# Side-chain swaps in an antibody Fv modelled against a DUF488 family protein

The target was a DUF488 family protein from Streptomyces, possibly a single domain of it.

Target sequence: MNVRVRRVYEPSEPDDGVRVLVDRLWPRGLAKDAARVDEWPKALTPSTELRRWFHADEGSYEEFAERYEAELAGPAAAEALDGVRGLVREGPVTLLTASKTPERSHAAVLAGLLREGKSESRGKGKGKEKGKG

Starting Fv, with heavy (HC) and light (LC) chains each numbered sequentially: VH: EVQLQESGPGLAKPSQTLSLTCSVTGSSITVELQNWIRKFPGNKLEYMGYIGQRGTTLYNPSLKSQISITRDTSKNHYYLQLNSVTTEDTATYYCARDDGDTSQFGVWGTGTTVTVSS VL: DIVLTQSPASLPVSLGQRATISCRASKSLDYDGVDLLHWYQQKPGQPPKPLIYLASNLASGVPARFSGSGSGTDFTLNIHPVEEEDAATYYCQHDGASPYTFGGGTKLEIK

All structures and effects on binding were computed, and none has been tested experimentally.

## 1. HC I29R

What HC I29R produced was much tighter predicted binding, and the swap was carried forward. Neither side chain at this CDR-H1 position made steady contact with the target. Nearby, HC T30 came to rest against target K32 and HC V31 against target V37 and E39, while HC E32 lost its salt bridge to target K32. The benefit may therefore have been indirect, through a repositioned loop.

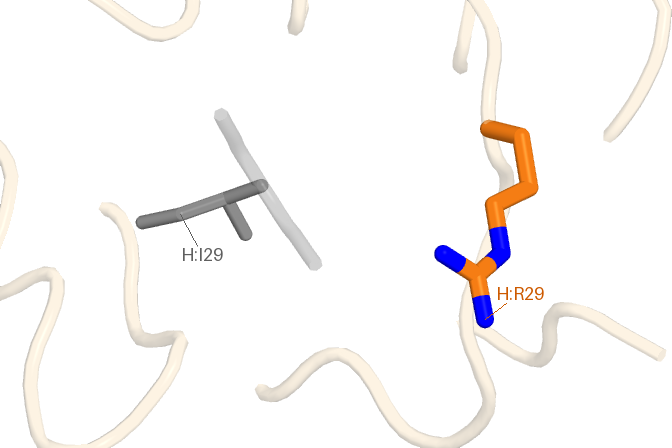
HC I29R, with the old binder overlaid on the new pose and no target residue near enough to draw; close-ups show old side chains in gray, new ones in orange and target residues in blue. These views use one predicted model apiece and draw its polar contacts as dashes; the text goes by what most predictions agree on, which may be fewer bonds.

## 2. HC R54K, LC D30Y and LC D95Q

In the model, HC R54K, LC D30Y and LC D95Q left binding about level with the best design so far, and were not kept. In CDR-H2, lysine preserved the backbone hydrogen bond to target E39. The neutral LC replacements gave up salt bridges, to target R52 at position 30 and target R24 at position 95. New backbone hydrogen bonds to those arginines, from LC Y30 and G96, may have compensated.

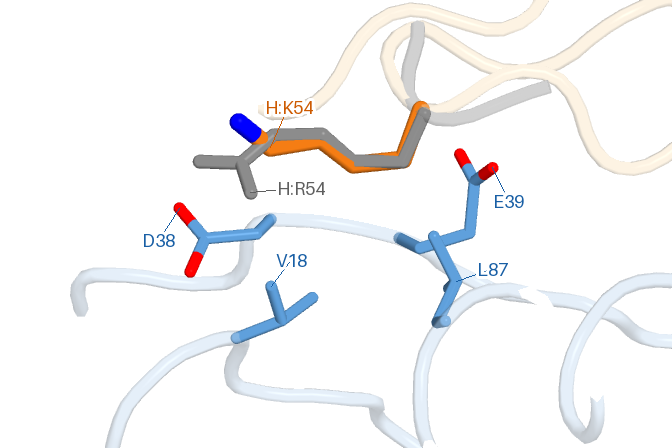
HC R54K with target V18, D38, E39 and L87.

## 3. HC S103Q and LC D30E

Due to HC S103Q and LC D30E, the predicted interaction was reinforced, and both were retained. The CDR-H3 serine had only grazed the target, whereas the longer glutamine hydrogen-bonded to the backbone of target R24 and W26 and lay against L25 and W40. In CDR-L1, glutamate kept the salt bridge to target R52 and added a backbone hydrogen bond to target T48. Neither swap was tested alone, so the credit could not be divided.

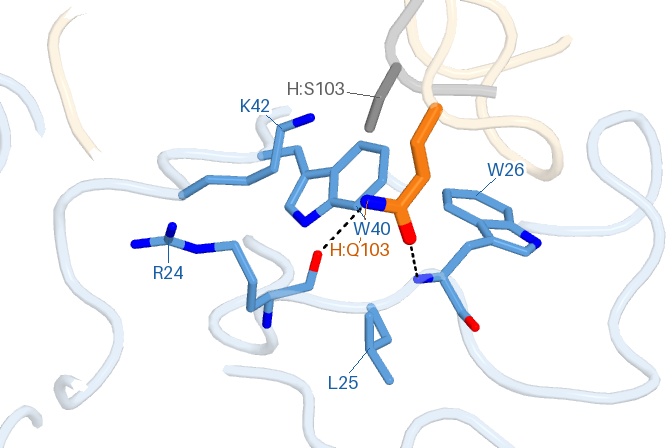
HC S103Q with target R24, L25, W26, W40 and K42.

## 4. HC G52V

In the HC G52V variant, the predicted interaction was greatly weakened, and glycine stayed. This CDR-H2 glycine had only skirted target E39. With valine, the complex could not be modelled reliably, leaving the cause uncertain. A branched side chain may have crowded the loop or opposed a backbone shape that glycine permits.

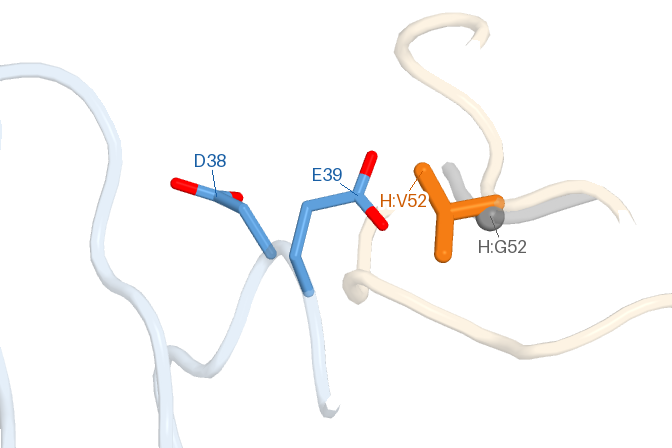
HC G52V overlaid on the earlier design's pose, with target D38 and E39.

## 5. HC T30R

HC T30R produced essentially unaltered predicted binding and was set aside. The CDR-H1 threonine had hydrogen-bonded to the backbone of target K32 and touched both K32 and D33. Arginine kept only the contact with K32, suggesting that the hydrogen bond was dispensable.

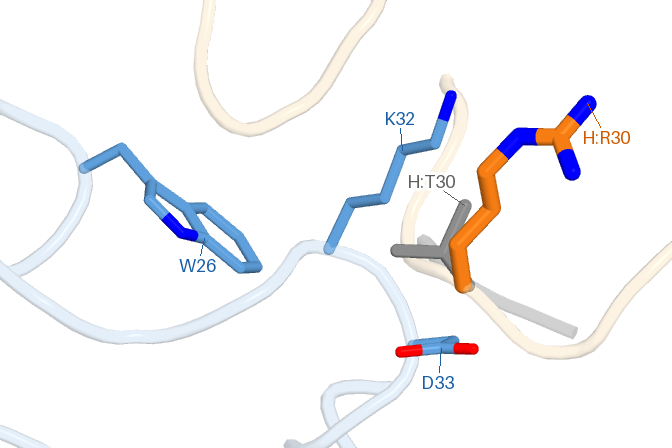
HC T30R with target W26, K32 and D33.

## 6. HC G52I and HC Y59H

HC G52I and HC Y59H appeared to leave the modelled binder far worse at binding, and both were discarded. Histidine kept the backbone hydrogen bond to target E79 and added a side-chain one. Isoleucine pressed against target E39, while HC G55 and T56 lost hydrogen bonds to that residue. Given the earlier valine result, bulk at HC 52 was the likelier cause.

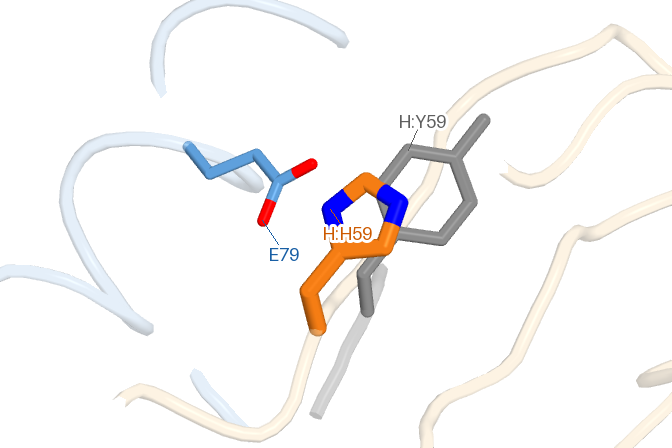
HC Y59H with target E79.

## 7. HC L33F and HC G100M

With HC L33F and HC G100M, the predicted interaction was largely undisturbed, and neither was adopted. Both original residues had been marginal to the interface. Phenylalanine in CDR-H1 met target E39 and W40, and methionine in CDR-H3 met target W26, K32 and W40. Such side chains suit tryptophan surfaces, but hydrogen bonds lost by HC T30 and G55 may have offset any gain.

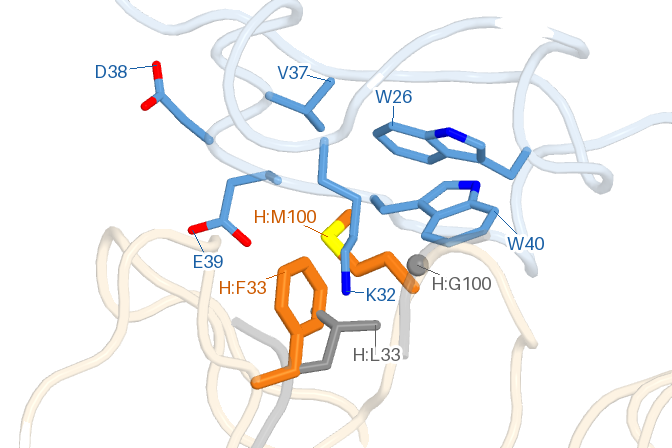
HC G100M and L33F with target W26, K32, V37, D38, E39 and W40.

## 8. HC R54Y and LC Y31H

In the candidate with HC R54Y and LC Y31H, predicted binding was preserved, and the best design so far stood. HC Y54 gave up a salt bridge to target D38 but kept the backbone hydrogen bond to E39. In CDR-L1, histidine lay against target R24, L25 and R51 as tyrosine had, exchanging a hydrogen bond to the P46 backbone for one to R51. Either ring seemed to fit there.

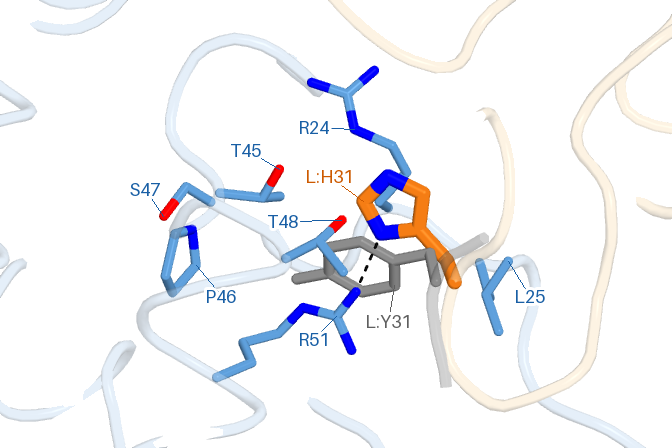
LC Y31H with target R24, L25, T45, P46, S47, T48 and R51.

## 9. HC T56I and LC Y31F

What HC T56I and LC Y31F produced was little change in predicted binding, so neither was kept. Both removed a hydroxyl and its hydrogen bond, to target E39 and the target P46 backbone respectively. Isoleucine in CDR-H2 extended its helix contacts to target A80 and V84, and phenylalanine reached target T48. Nonpolar contact plausibly made up for the polar losses.

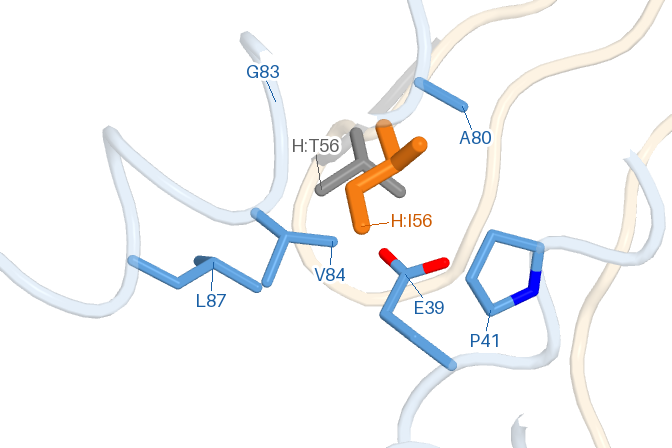
HC T56I with target E39, P41, A80, G83, V84 and L87.

## 10. HC R54S

In the model, HC R54S left the binder no better or worse at binding, and arginine remained. Serine lost contact with target V18 and D38, salt bridge included, but added a side-chain hydrogen bond to E39. Like lysine and tyrosine, it retained the backbone hydrogen bond to target E39, which appeared to matter more than charge or size.

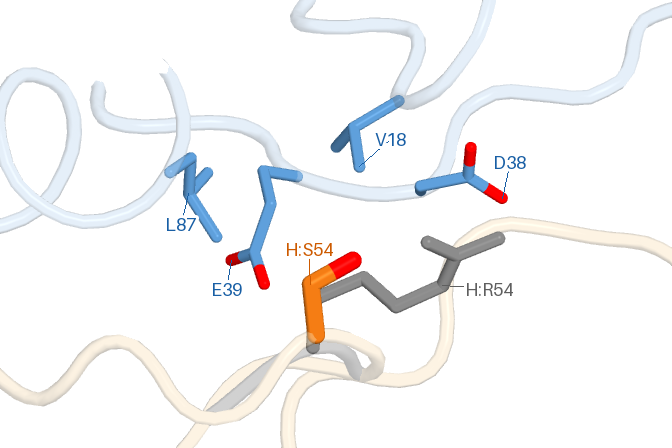
HC R54S with target V18, D38, E39 and L87.

## 11. HC L33Y

Under HC L33Y, the predicted interaction held steady, and the swap was not taken up. Where leucine had only brushed target W40, tyrosine lay against E39 and W40 and hydrogen-bonded to E39 and the W40 backbone. As in the phenylalanine candidate, HC T30 and G55 lost hydrogen bonds, so the ring may have traded one set of contacts for another.

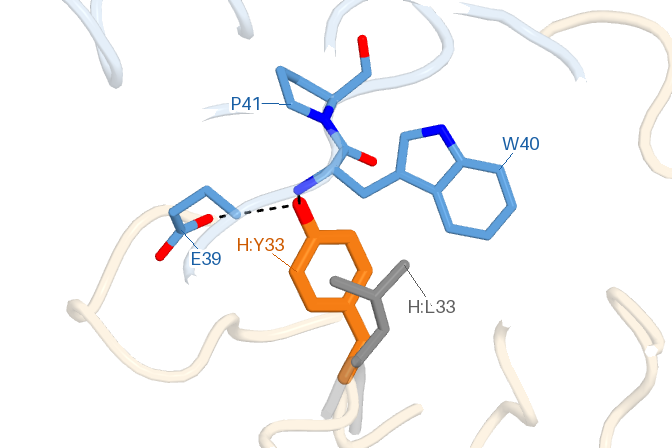
HC L33Y with target E39, W40 and P41.

## 12. HC G55M

In the HC G55M variant, the predicted interaction was weakened, and the swap was rejected. Methionine kept glycine's backbone hydrogen bond to target E39, but its side chain found no partner. HC T56 and L58 lost contact with target L87 and E79 respectively, suggesting that the long side chain had shifted CDR-H2 against the helix.

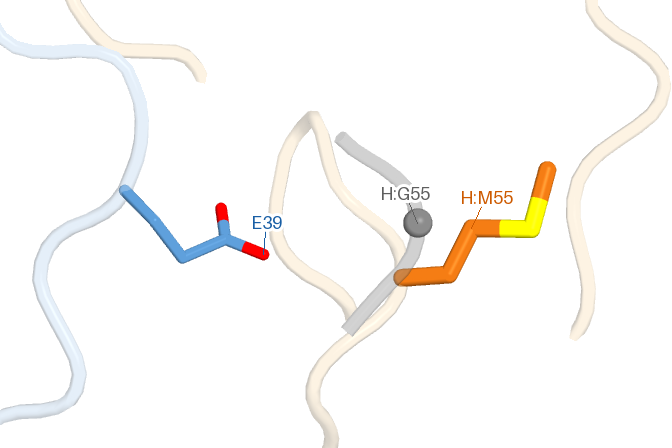
HC G55M with target E39.

## 13. HC R54F, HC G55W and LC Y100R

HC R54F, HC G55W and LC Y100R together produced much weaker predicted binding and were dropped. Phenylalanine preserved most of arginine's contacts. Tryptophan lost the backbone hydrogen bond to target E39, and HC L58 and Y59 lost their hold on target E79. In CDR-L3, arginine placed a positive charge beside target K42, which tyrosine had scarcely touched. Bulk and repulsion were both plausible causes, but could not be separated.

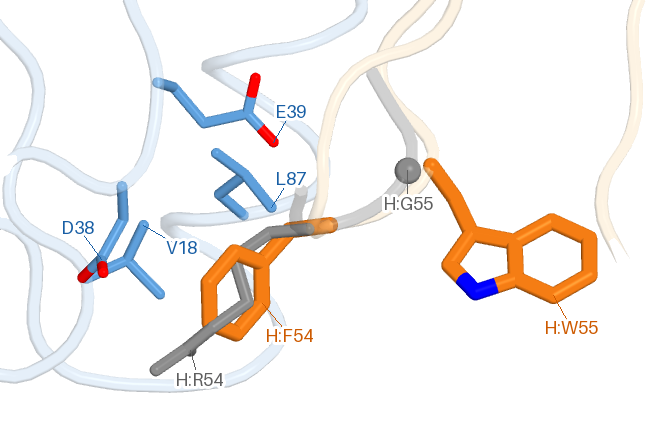
HC R54F and G55W with target V18, D38, E39 and L87.

## 14. HC T30R, HC V31I and HC G55S

HC T30R, HC V31I and HC G55S appeared to leave the modelled binder better at binding, and all were carried forward. In CDR-H1, isoleucine kept valine's contact with target V37 and exchanged W26 for W40, a good match for a nonpolar side chain. The small serine preserved the backbone hydrogen bond to target E39. Arginine lay against target K32 despite their like charges, while HC R29 reached target D33.

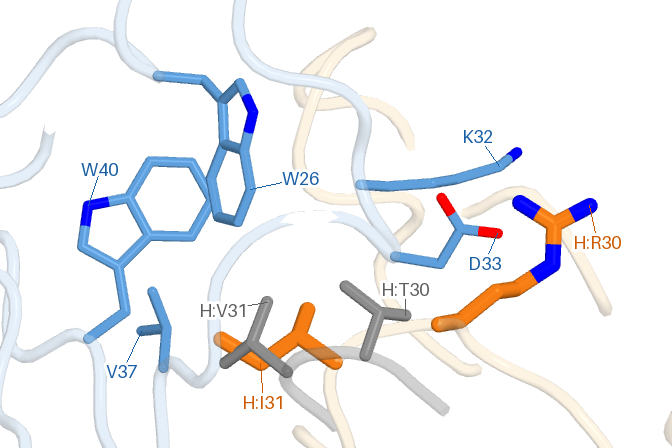
HC T30R and V31I with target W26, K32, D33, V37 and W40.

## 15. HC R30T

After the reversion HC R30T, the predicted interaction was about the same, and arginine was left in place. Threonine still touched target K32, without the like-charge pairing. The preceding gain therefore probably came from HC V31I, HC G55S or both.

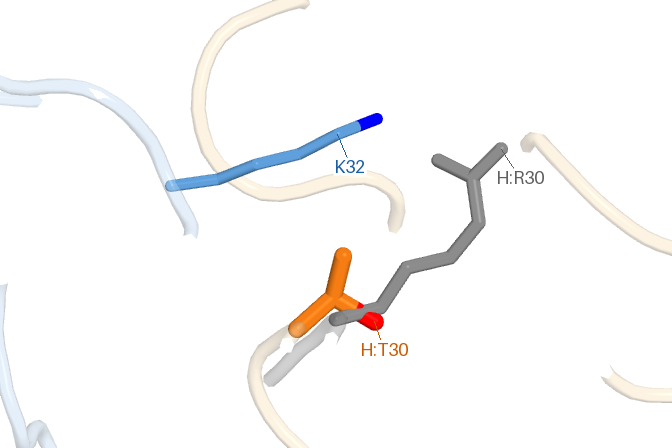
HC R30T with target K32.

## 16. HC D98L

In the HC D98L variant, predicted binding was weakened, and aspartate stayed. This CDR-H3 residue had only grazed target K42, and leucine made similarly faint contact with K42 and W40, so direct contacts explained little. Removing a negative charge near the lysine may have been costly, as may the loss of contact between HC D101 and target W26.

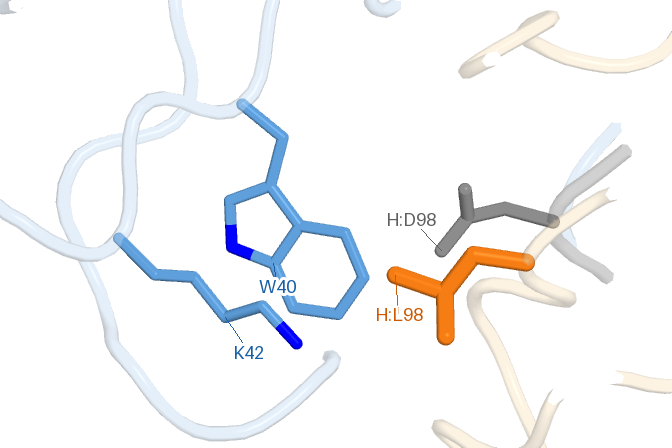
HC D98L with target W40 and K42.

## The resulting design and the target's preferences

The best design overall was candidate 14, carrying HC I29R, T30R, V31I, G55S and S103Q with LC D30E. Its interface was modelled confidently, and it was predicted to bind far better than the starting Fv.

Final sequence: VH: EVQLQESGPGLAKPSQTLSLTCSVTGSSRRIELQNWIRKFPGNKLEYMGYIGQRSTTLYNPSLKSQISITRDTSKNHYYLQLNSVTTEDTATYYCARDDGDTQQFGVWGTGTTVTVSS VL: DIVLTQSPASLPVSLGQRATISCRASKSLEYDGVDLLHWYQQKPGQPPKPLIYLASNLASGVPARFSGSGSGTDFTLNIHPVEEEDAATYYCQHDGASPYTFGGGTKLEIK

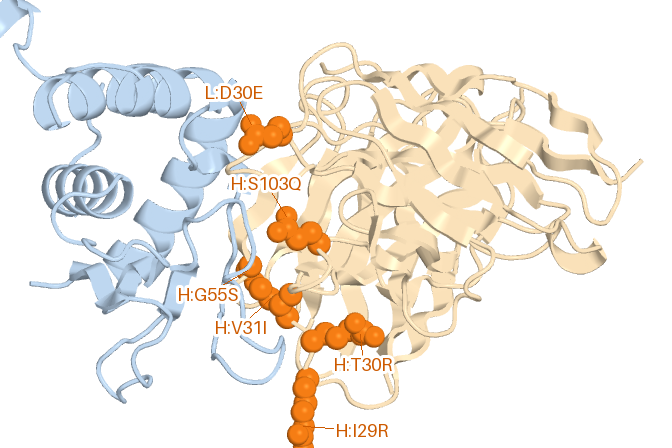
The final complex, with the target in pale blue, the binder in pale orange and side chains differing from the start as orange spheres.

The predictions favored a CDR-H2 whose backbone at HC 54 to 56 hydrogen-bonded to target E39, with HC L58 and Y59 holding the helix at target E79. This went with glycine at HC 52 and a small residue at HC 55, whereas HC 54 accepted varied side chains. Arginine was favored at HC 29, apparently indirectly. Isoleucine at HC 31 and glutamine at HC 103, each introduced alongside other swaps, covered target V37 and W40 and the R24 to W26 loop.

The target's basic residues were met by acidic partners, with LC E30 at R52, LC D32 at R51 and LC D95 at K42, and by an aromatic ring at LC 31 against R24 and R51. Enlarging HC 33 and HC 100 brought no predicted gain. The models argued against branched residues at HC 52, bulk at HC 55, leucine in place of HC D98 and, less certainly, added positive charge beside target K42.